The target was lev-9-like protein isoform X1 from the sponge Dysidea avara. Its binding site lay across several β-strands and their adjoining loops, where small hydrophobic side chains sat among polar and charged ones.

Target sequence: MPSKPPPCKPITCRPFEPIANGRIEVTGLMYASVAHFTCDPGYYITGSAVRSCDTDGEWNGIEGVCKQLCDERQNIPNAVVTIKP

The starting design was a helical minibinder of 93 residues: SRREVEEIIRMLRRIAEEEGNERARRIIEKHPDFLFRVFAEHYRDIMEAKRRGDREGYEEALRRMANAMAVIFRPRGREDEERFLNYLRRFFQ

Backbone model:
Amino acid sequence: MPSKPPPCKPITCRPFEPIANGRIEVTGLMYASVAHFTCDPGYYITGSAVRSCDTDGEWNGIEGVCKQLCDERQNIPNAVVTIKP
Amino acid sequence: SRREVEEIIRMLRRIAEEEGNERARRIIEKHPDFLFRVFAEHYRDIMEAKRRGDREGYEEALRRMANAMAVIFRPRGREDEERFLNYLRRFFQ
Repeated sequence: MPSKPPPCKPITCRPFEPIANGRIEVTGLMYASVAHFTCDPGYYITGSAVRSCDTDGEWNGIEGVCKQLCDERQNIPNAVVTIKP
Repeated sequence: SRREVEEIIRMLRRIAEEEGNERARRIIEKHPDFLFRVFAEHYRDIMEAKRRGDREGYEEALRRMANAMAVIFRPRGREDEERFLNYLRRFFQ
């Protein structure tokens, strides 16, 4: 509850839930904050690698998951990670 | 490489100002070091795929960076992503 009610409230976005096989770096949870999604070696992000907090209080971009490379591309057991070499 | 990533960010700032996109302008101004690290990572992915001759991986890396650029401007469907993809195709050619 704001103690100094302004003409409008600050725009905030929900925090992200942790992403399996990856990590999320965010600059904050307010309007114009930025999130960067980084997957562990051997995985790639299926949605947007970058999302930003927009005026509607929602993160823009496409939500994704860290998906294992050998599930989609080449079936090479010790393949080089193509997302972060 | 550092100069090239900085050039890309300057281009984004210029477009945000020309189009009056205050959200994009604010994001670019508030997070210069963060965005540099993000785009530097994508730059390296693109150059690595190019060096390997990995045509499919190169195209995917370009699209991923184009999407990251478009998200700063708020995606307007595929139109914003395509314009940045075309820019990146020329840039990394």

All structures and binding outcomes described here were predicted by computation, and none was measured in an experiment.

At the start, the binder's helix 2 rested against target Y31 and A32, and the following loop reached target T27. Helix 3 covered the strand residues E25, V34 and H36 of the target, while helix 4 ran past target S48, V50, R51 and N60. Each new design was made from the best one so far, the incumbent, and compared with it.

## Design 1: D45N and V71I

Together, D45N and V71I were predicted to improve binding, and this design became the incumbent. In helix 4, binder V71 had packed against target V50 and R51 and made a backbone hydrogen bond to N60. Isoleucine kept these contacts and also packed against target N60, plausibly through the reach of its extra carbon. Binder position 45, in helix 3, had no lasting target contact in either form. Elsewhere, binder R64 gained a hydrogen bond to the backbone of target I45, and binder R37 lost its salt bridge to target E25.

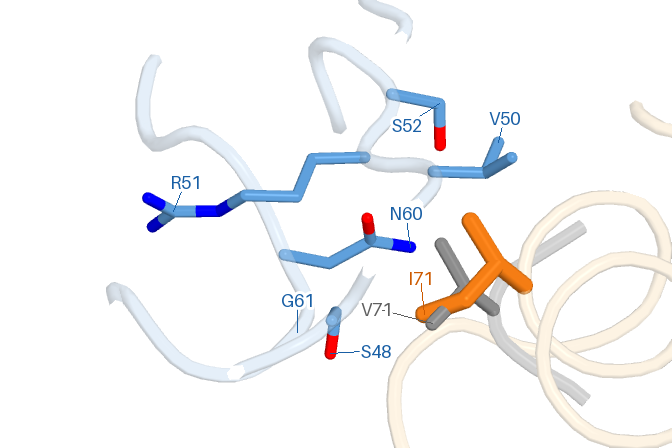
V71I, with the old side chain in gray, the new one in orange, and target residues including V50, R51 and N60 in blue. Here and below, any dashes link polar atoms that lie close in one sampled model; only those that persist from model to model count as bonds in the text.

## Design 2: H31N and R64N

The pair H31N and R64N gave a much poorer predicted binder. In the binder's loop, N31 preserved the histidine's hydrogen bonds to target T27 and the A32 backbone, and added packing against target V34. In helix 4, binder N64 lost the arginine's bond to the target I45 backbone, probably because asparagine was too short. These modest changes did not readily explain so large a setback.

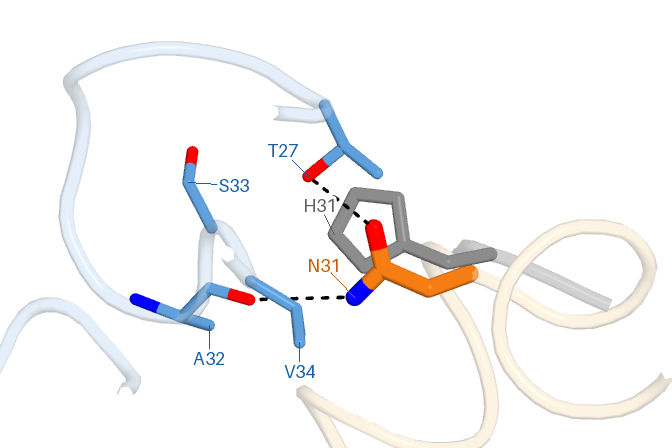
H31N beside target T27, A32, S33 and V34.

## Design 3: V38Q

V38Q alone was predicted to impair binding severely. Binder V38, in helix 3, had rested against target H36, and with glutamine there the complex could not be modelled reliably. A compact nonpolar side chain may have suited the histidine ring better than a longer, flexible amide in need of hydrogen-bonding partners.

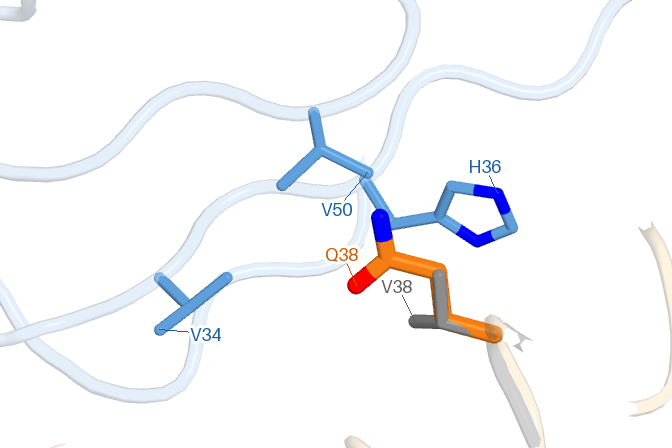
V38Q laid onto the incumbent's pose, near target V34, H36 and V50.

## Design 4: F34R

The mutation F34R was predicted to be very harmful. From helix 3, binder F34 had spread its ring over target E25, T27, V34 and H36. The arginine variant had no dependable bound position. Although target E25 offered an opposite charge, any attraction apparently failed to replace the packing of a broad, nonpolar ring.

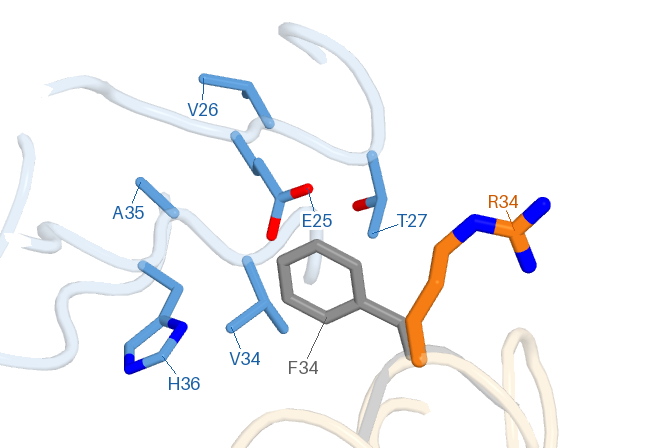
F34R superimposed on the incumbent's pose, with target E25, T27, V34 and H36.

## Design 5: L35R

With L35R, the design was a far poorer predicted binder. Binder L35, in helix 3, had only grazed target V34, yet its replacement left the docking uncertain. So slight a contact hardly accounted for the result. Arginine may have brought charge into a sheltered space or disturbed the binder's own helix packing.

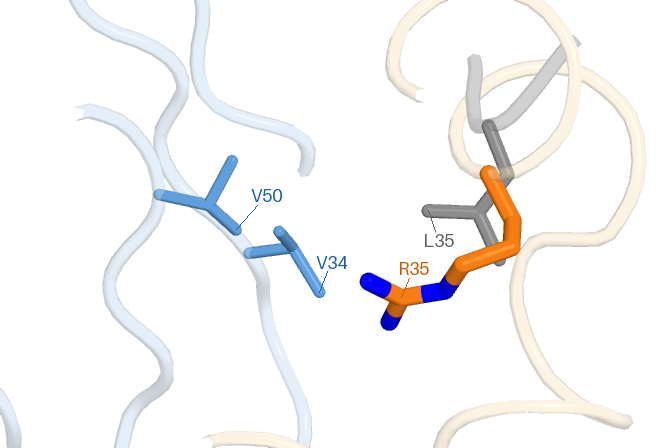
L35R near target V34 and V50.

## Design 6: F34Y and R51Y

Combining F34Y with R51Y, both in helix 3, was predicted to impair binding greatly. Binder R51 had made no persistent target contact, whereas F34 had lain across the strands around target V34 and H36. No trustworthy complex emerged for the variant. Tyrosine's added hydroxyl might have been hard to accommodate at position 34, but its effect could not be separated from that of R51Y.

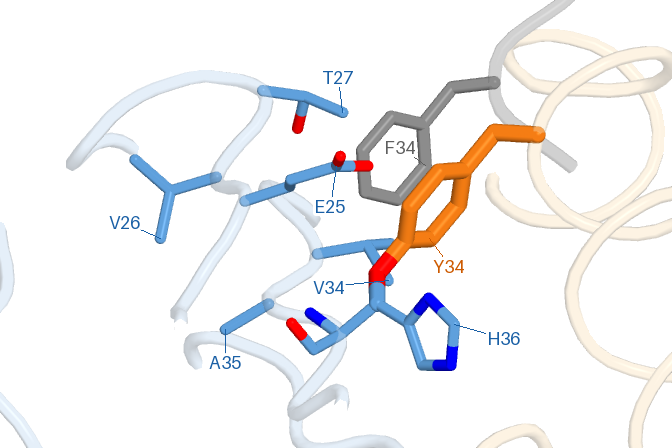
F34Y among target E25, T27, V34 and H36.

## Design 7: R52E and I71V

R52E and the reversion I71V were together predicted to be harmful. Back at binder position 71, valine held on to target V50 and R51 and the backbone hydrogen bond to N60, but no longer packed against N60. This was consistent with a benefit from isoleucine's extra carbon. Binder position 52, in helix 3, had no stable target contact before or after, although its charge reversal could also have mattered.

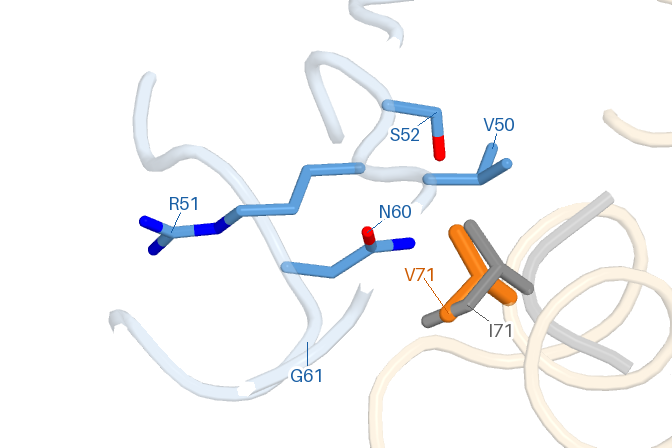
I71V alongside target V50, R51, S52 and N60.

## Design 8: F34V and E41M

The design carrying F34V and E41M was a poorer predicted binder than the incumbent. Valine at binder position 34 reached only target H36, giving up target E25, T27 and V34. Farther along helix 3, binder E41 had packed against target H36, while methionine merely brushed target A49. Binder R37 regained its salt bridge to target E25, but binder A68 lost its packing with target V50. A small hydrophobic residue seemed able to support docking without covering the surface as the ring had.

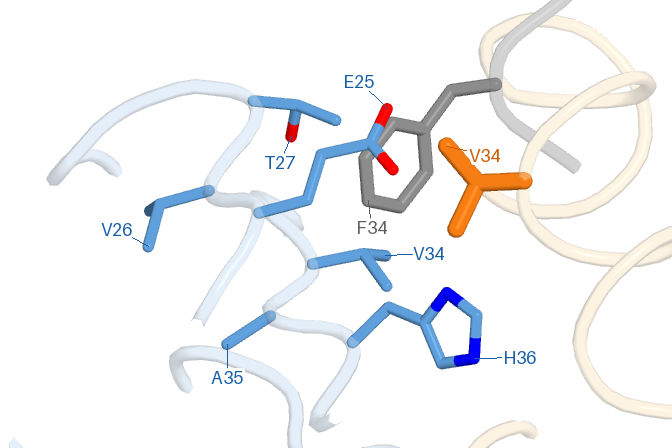
F34V with target E25, T27, V34 and H36.

## Design 9: K30R and F34K

K30R with F34K was predicted to impair binding sharply. Binder K30, in helix 2, had made only glancing contact with target Y31, and the double mutant could not be placed on the target with confidence. Lysine, like arginine before it, replaced the binder's F34 ring with a flexible, charged chain. That made F34K the likelier cause, though K30R was not examined alone.

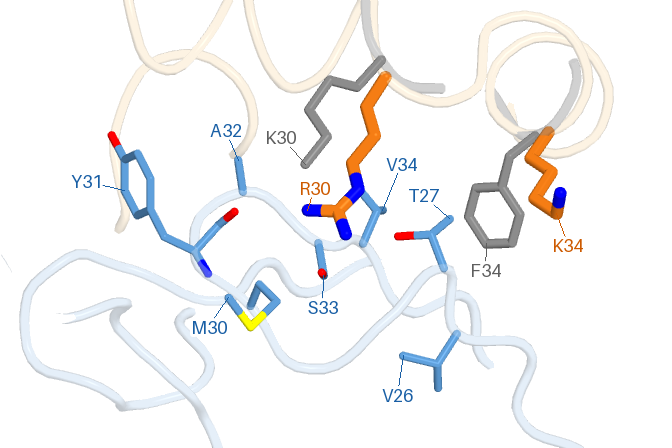
F34K and K30R laid onto the incumbent's pose, near target T27, Y31, A32 and V34.

## Design 10: R23E and A68G

A much poorer predicted binder resulted from R23E and A68G. In helix 2, binder R23 had formed a hydrogen bond to target S52 and a salt bridge with D54. Glutamate made neither and lay against target Y31, perhaps repelled by the like charge of D54. In helix 4, glycine kept little of binder A68's contact with target V50, and may also have loosened the helix. Either mutation could have been responsible.

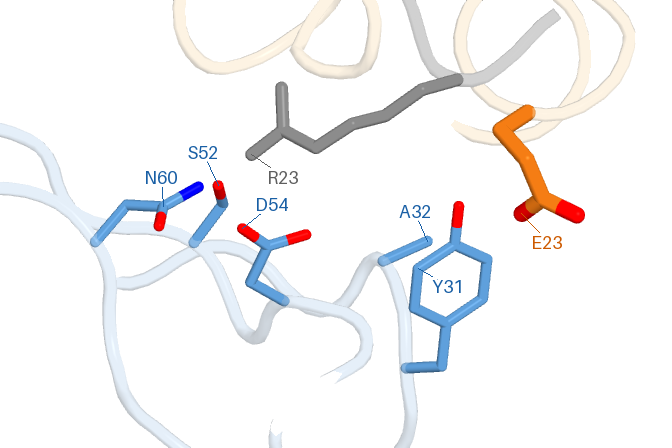
R23E near target Y31, S52 and D54.

## Design 11: R23M and R76F

The pair R23M and R76F was predicted to be helpful, and both were carried forward in a new incumbent. Binder M23 gave up the polar bonds to target S52 and D54 and settled against Y31 and A32, a surface suited to its flexible, nonpolar chain. In the loop after helix 4, binder R76 had lacked a regular partner, whereas phenylalanine packed against target N60.

Binder I27 also gained contact with target V34, binder R37 recovered its salt bridge to target E25, and binder I71 moved its backbone hydrogen bond from target N60 to S52. The added packing appeared to outweigh the lost polar bonds, though neither mutation could be credited alone.

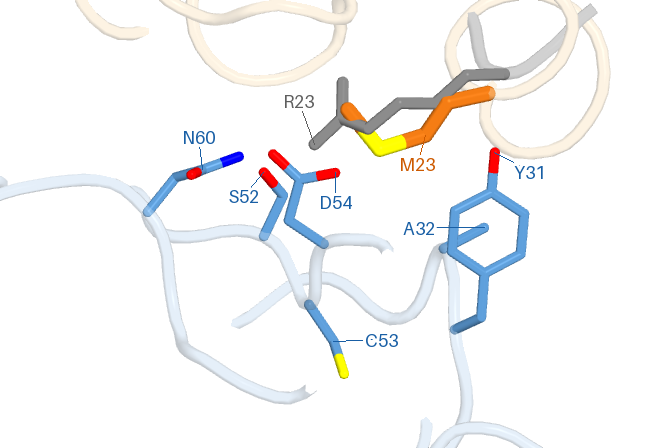
R23M with target Y31, A32, S52 and D54.

## Design 12: F34Y and R44H

F34Y, this time with R44H, was predicted to be highly harmful. In the incumbent, binder F34 touched target E25, T27, V34, A35 and H36, while R44, also in helix 3, had no sustained target contact. The variant yielded no reliable bound arrangement. Tyrosine had now fared badly with two different companions, which strengthened the inference that this patch had little tolerance for its hydroxyl.

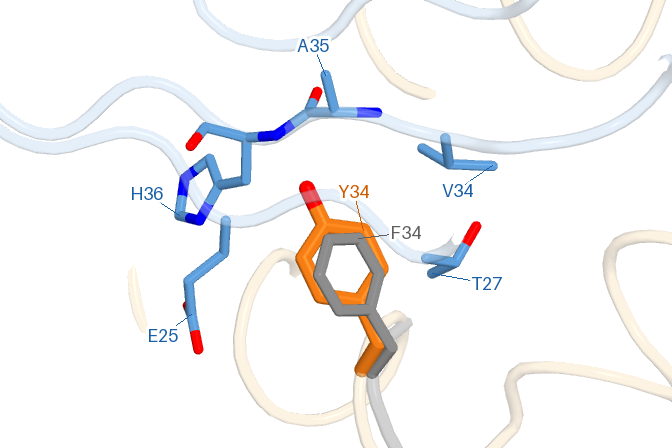
F34Y superimposed on the incumbent's pose, with target E25, T27, V34, A35 and H36.

## Design 13: N45D and E56V

The reversion N45D, together with E56V, was predicted to be harmless but of no clear benefit, so the incumbent stayed. Neither binder position 45 in helix 3 nor 56 in helix 4 engaged the target consistently, before or after. Binder R64 lost its hydrogen bond to the target I45 backbone at no evident cost. The result hinted that V71I had mattered more than D45N in design 1.

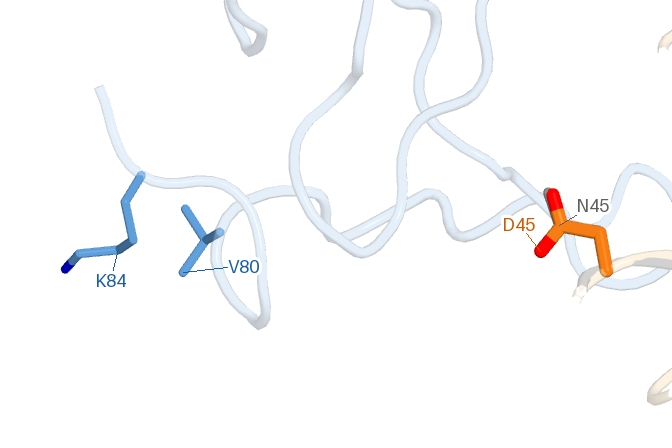
N45D with target V80 and K84.

## Design 14: E22K and A68L

Introducing E22K and A68L was predicted to impair binding greatly. In helix 2, binder E22 had skimmed target Y31, and lysine kept no regular contact. Binder L68 still packed against target V50, and binder H31 gained contact with target V34, but binder I71 lost its packing against target N60. The bulkier leucine may have propped helix 4 away from its close fit, although the charge reversal could have contributed.

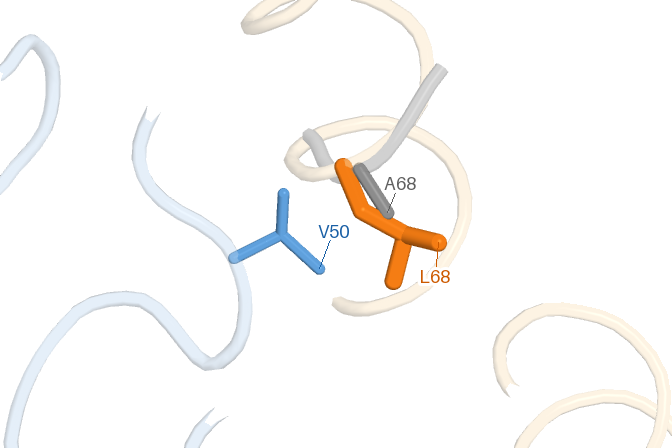
A68L beside target V50.

## Design 15: R64K

The single mutation R64K gave a better predicted binder, which became the incumbent. From helix 4, arginine had hydrogen-bonded to the backbone of target I45, whereas lysine bonded to the backbones of both I45 and G47. Its compact ammonium group, on a long chain, probably fitted between the carbonyls better than the flat guanidinium had. Binder F76 also gained contact with target G61, while the salt bridge from binder R37 to target E25 disappeared again.

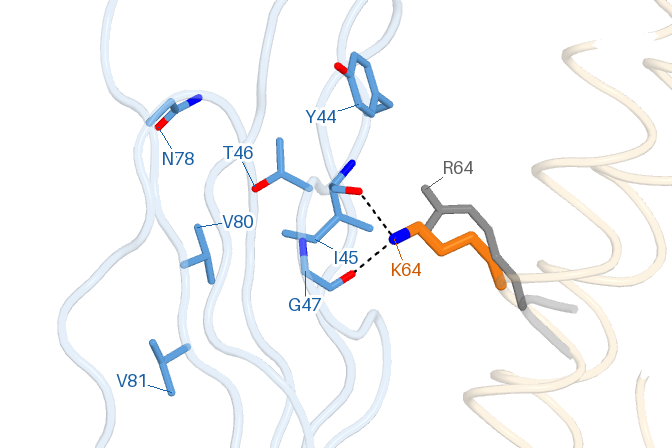
R64K near target Y44, I45, T46 and G47.

## Design 16: P32A

P32A was predicted to be strongly harmful. Binder P32, at the start of helix 3, had no enduring target contact, yet the alanine variant could not be docked convincingly. The contacts offered no explanation. Proline's rigid backbone may have set the turn that positioned binder H31 and F34.

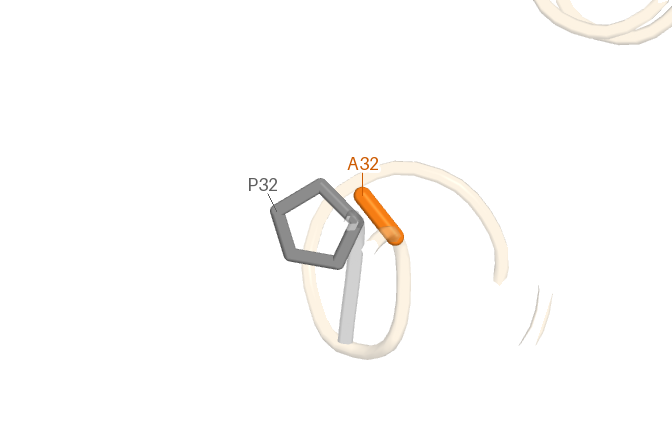
P32A laid onto the incumbent's pose, with no target residue close enough to be drawn.

## The resulting binder

Design 15 was the best overall and a far better predicted binder than the starting design. It carried R23M, D45N, R64K, V71I and R76F.

Final sequence: SRREVEEIIRMLRRIAEEEGNEMARRIIEKHPDFLFRVFAEHYRNIMEAKRRGDREGYEEALRKMANAMAIIFRPFGREDEERFLNYLRRFFQ

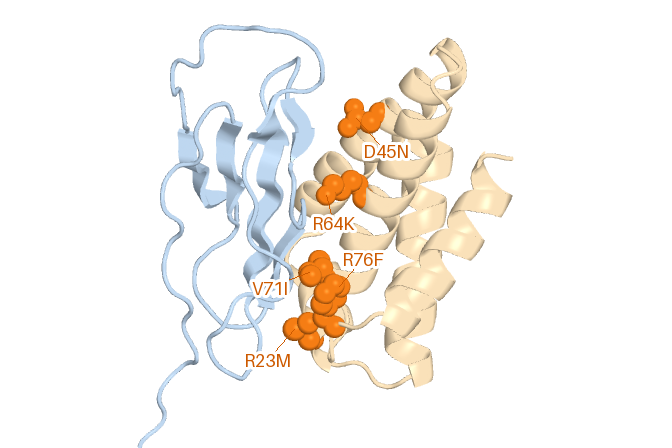
The whole final complex, with the target in pale blue, the binder in pale orange, and side chains that differ from the start as orange spheres.

In this confidently modelled complex, the predictions favored nonpolar packing bordered by hydrogen bonds. Over the strands bearing target V34 and H36, they favored phenylalanine at binder position 34 and a compact valine at 38. Around target V50, they favored alanine at binder position 68 and isoleucine at 71. Binder M23 and F76, adopted as a pair, extended the packing, with M23 finally lying against target Y31 and D54, and F76 against target N60 and G61. Binder R26 and I27 covered target Y31, A32 and V34 between them.

Among the polar contacts, lysine was preferred at binder position 64, facing the backbone of target I45 and G47. Binder H31 bonded to target T27 and the A32 backbone, binder N67 to target S48, and binder R74 to target D54 and T55, although N67 and R74 were never varied.

The predictions disfavored glutamine at binder position 38, arginine at 34 or 35, and alanine in place of P32. With less certainty, since the mutations came in pairs, they also argued against lysine, tyrosine or valine at 34, a negative charge at 23, and either glycine or leucine at 68.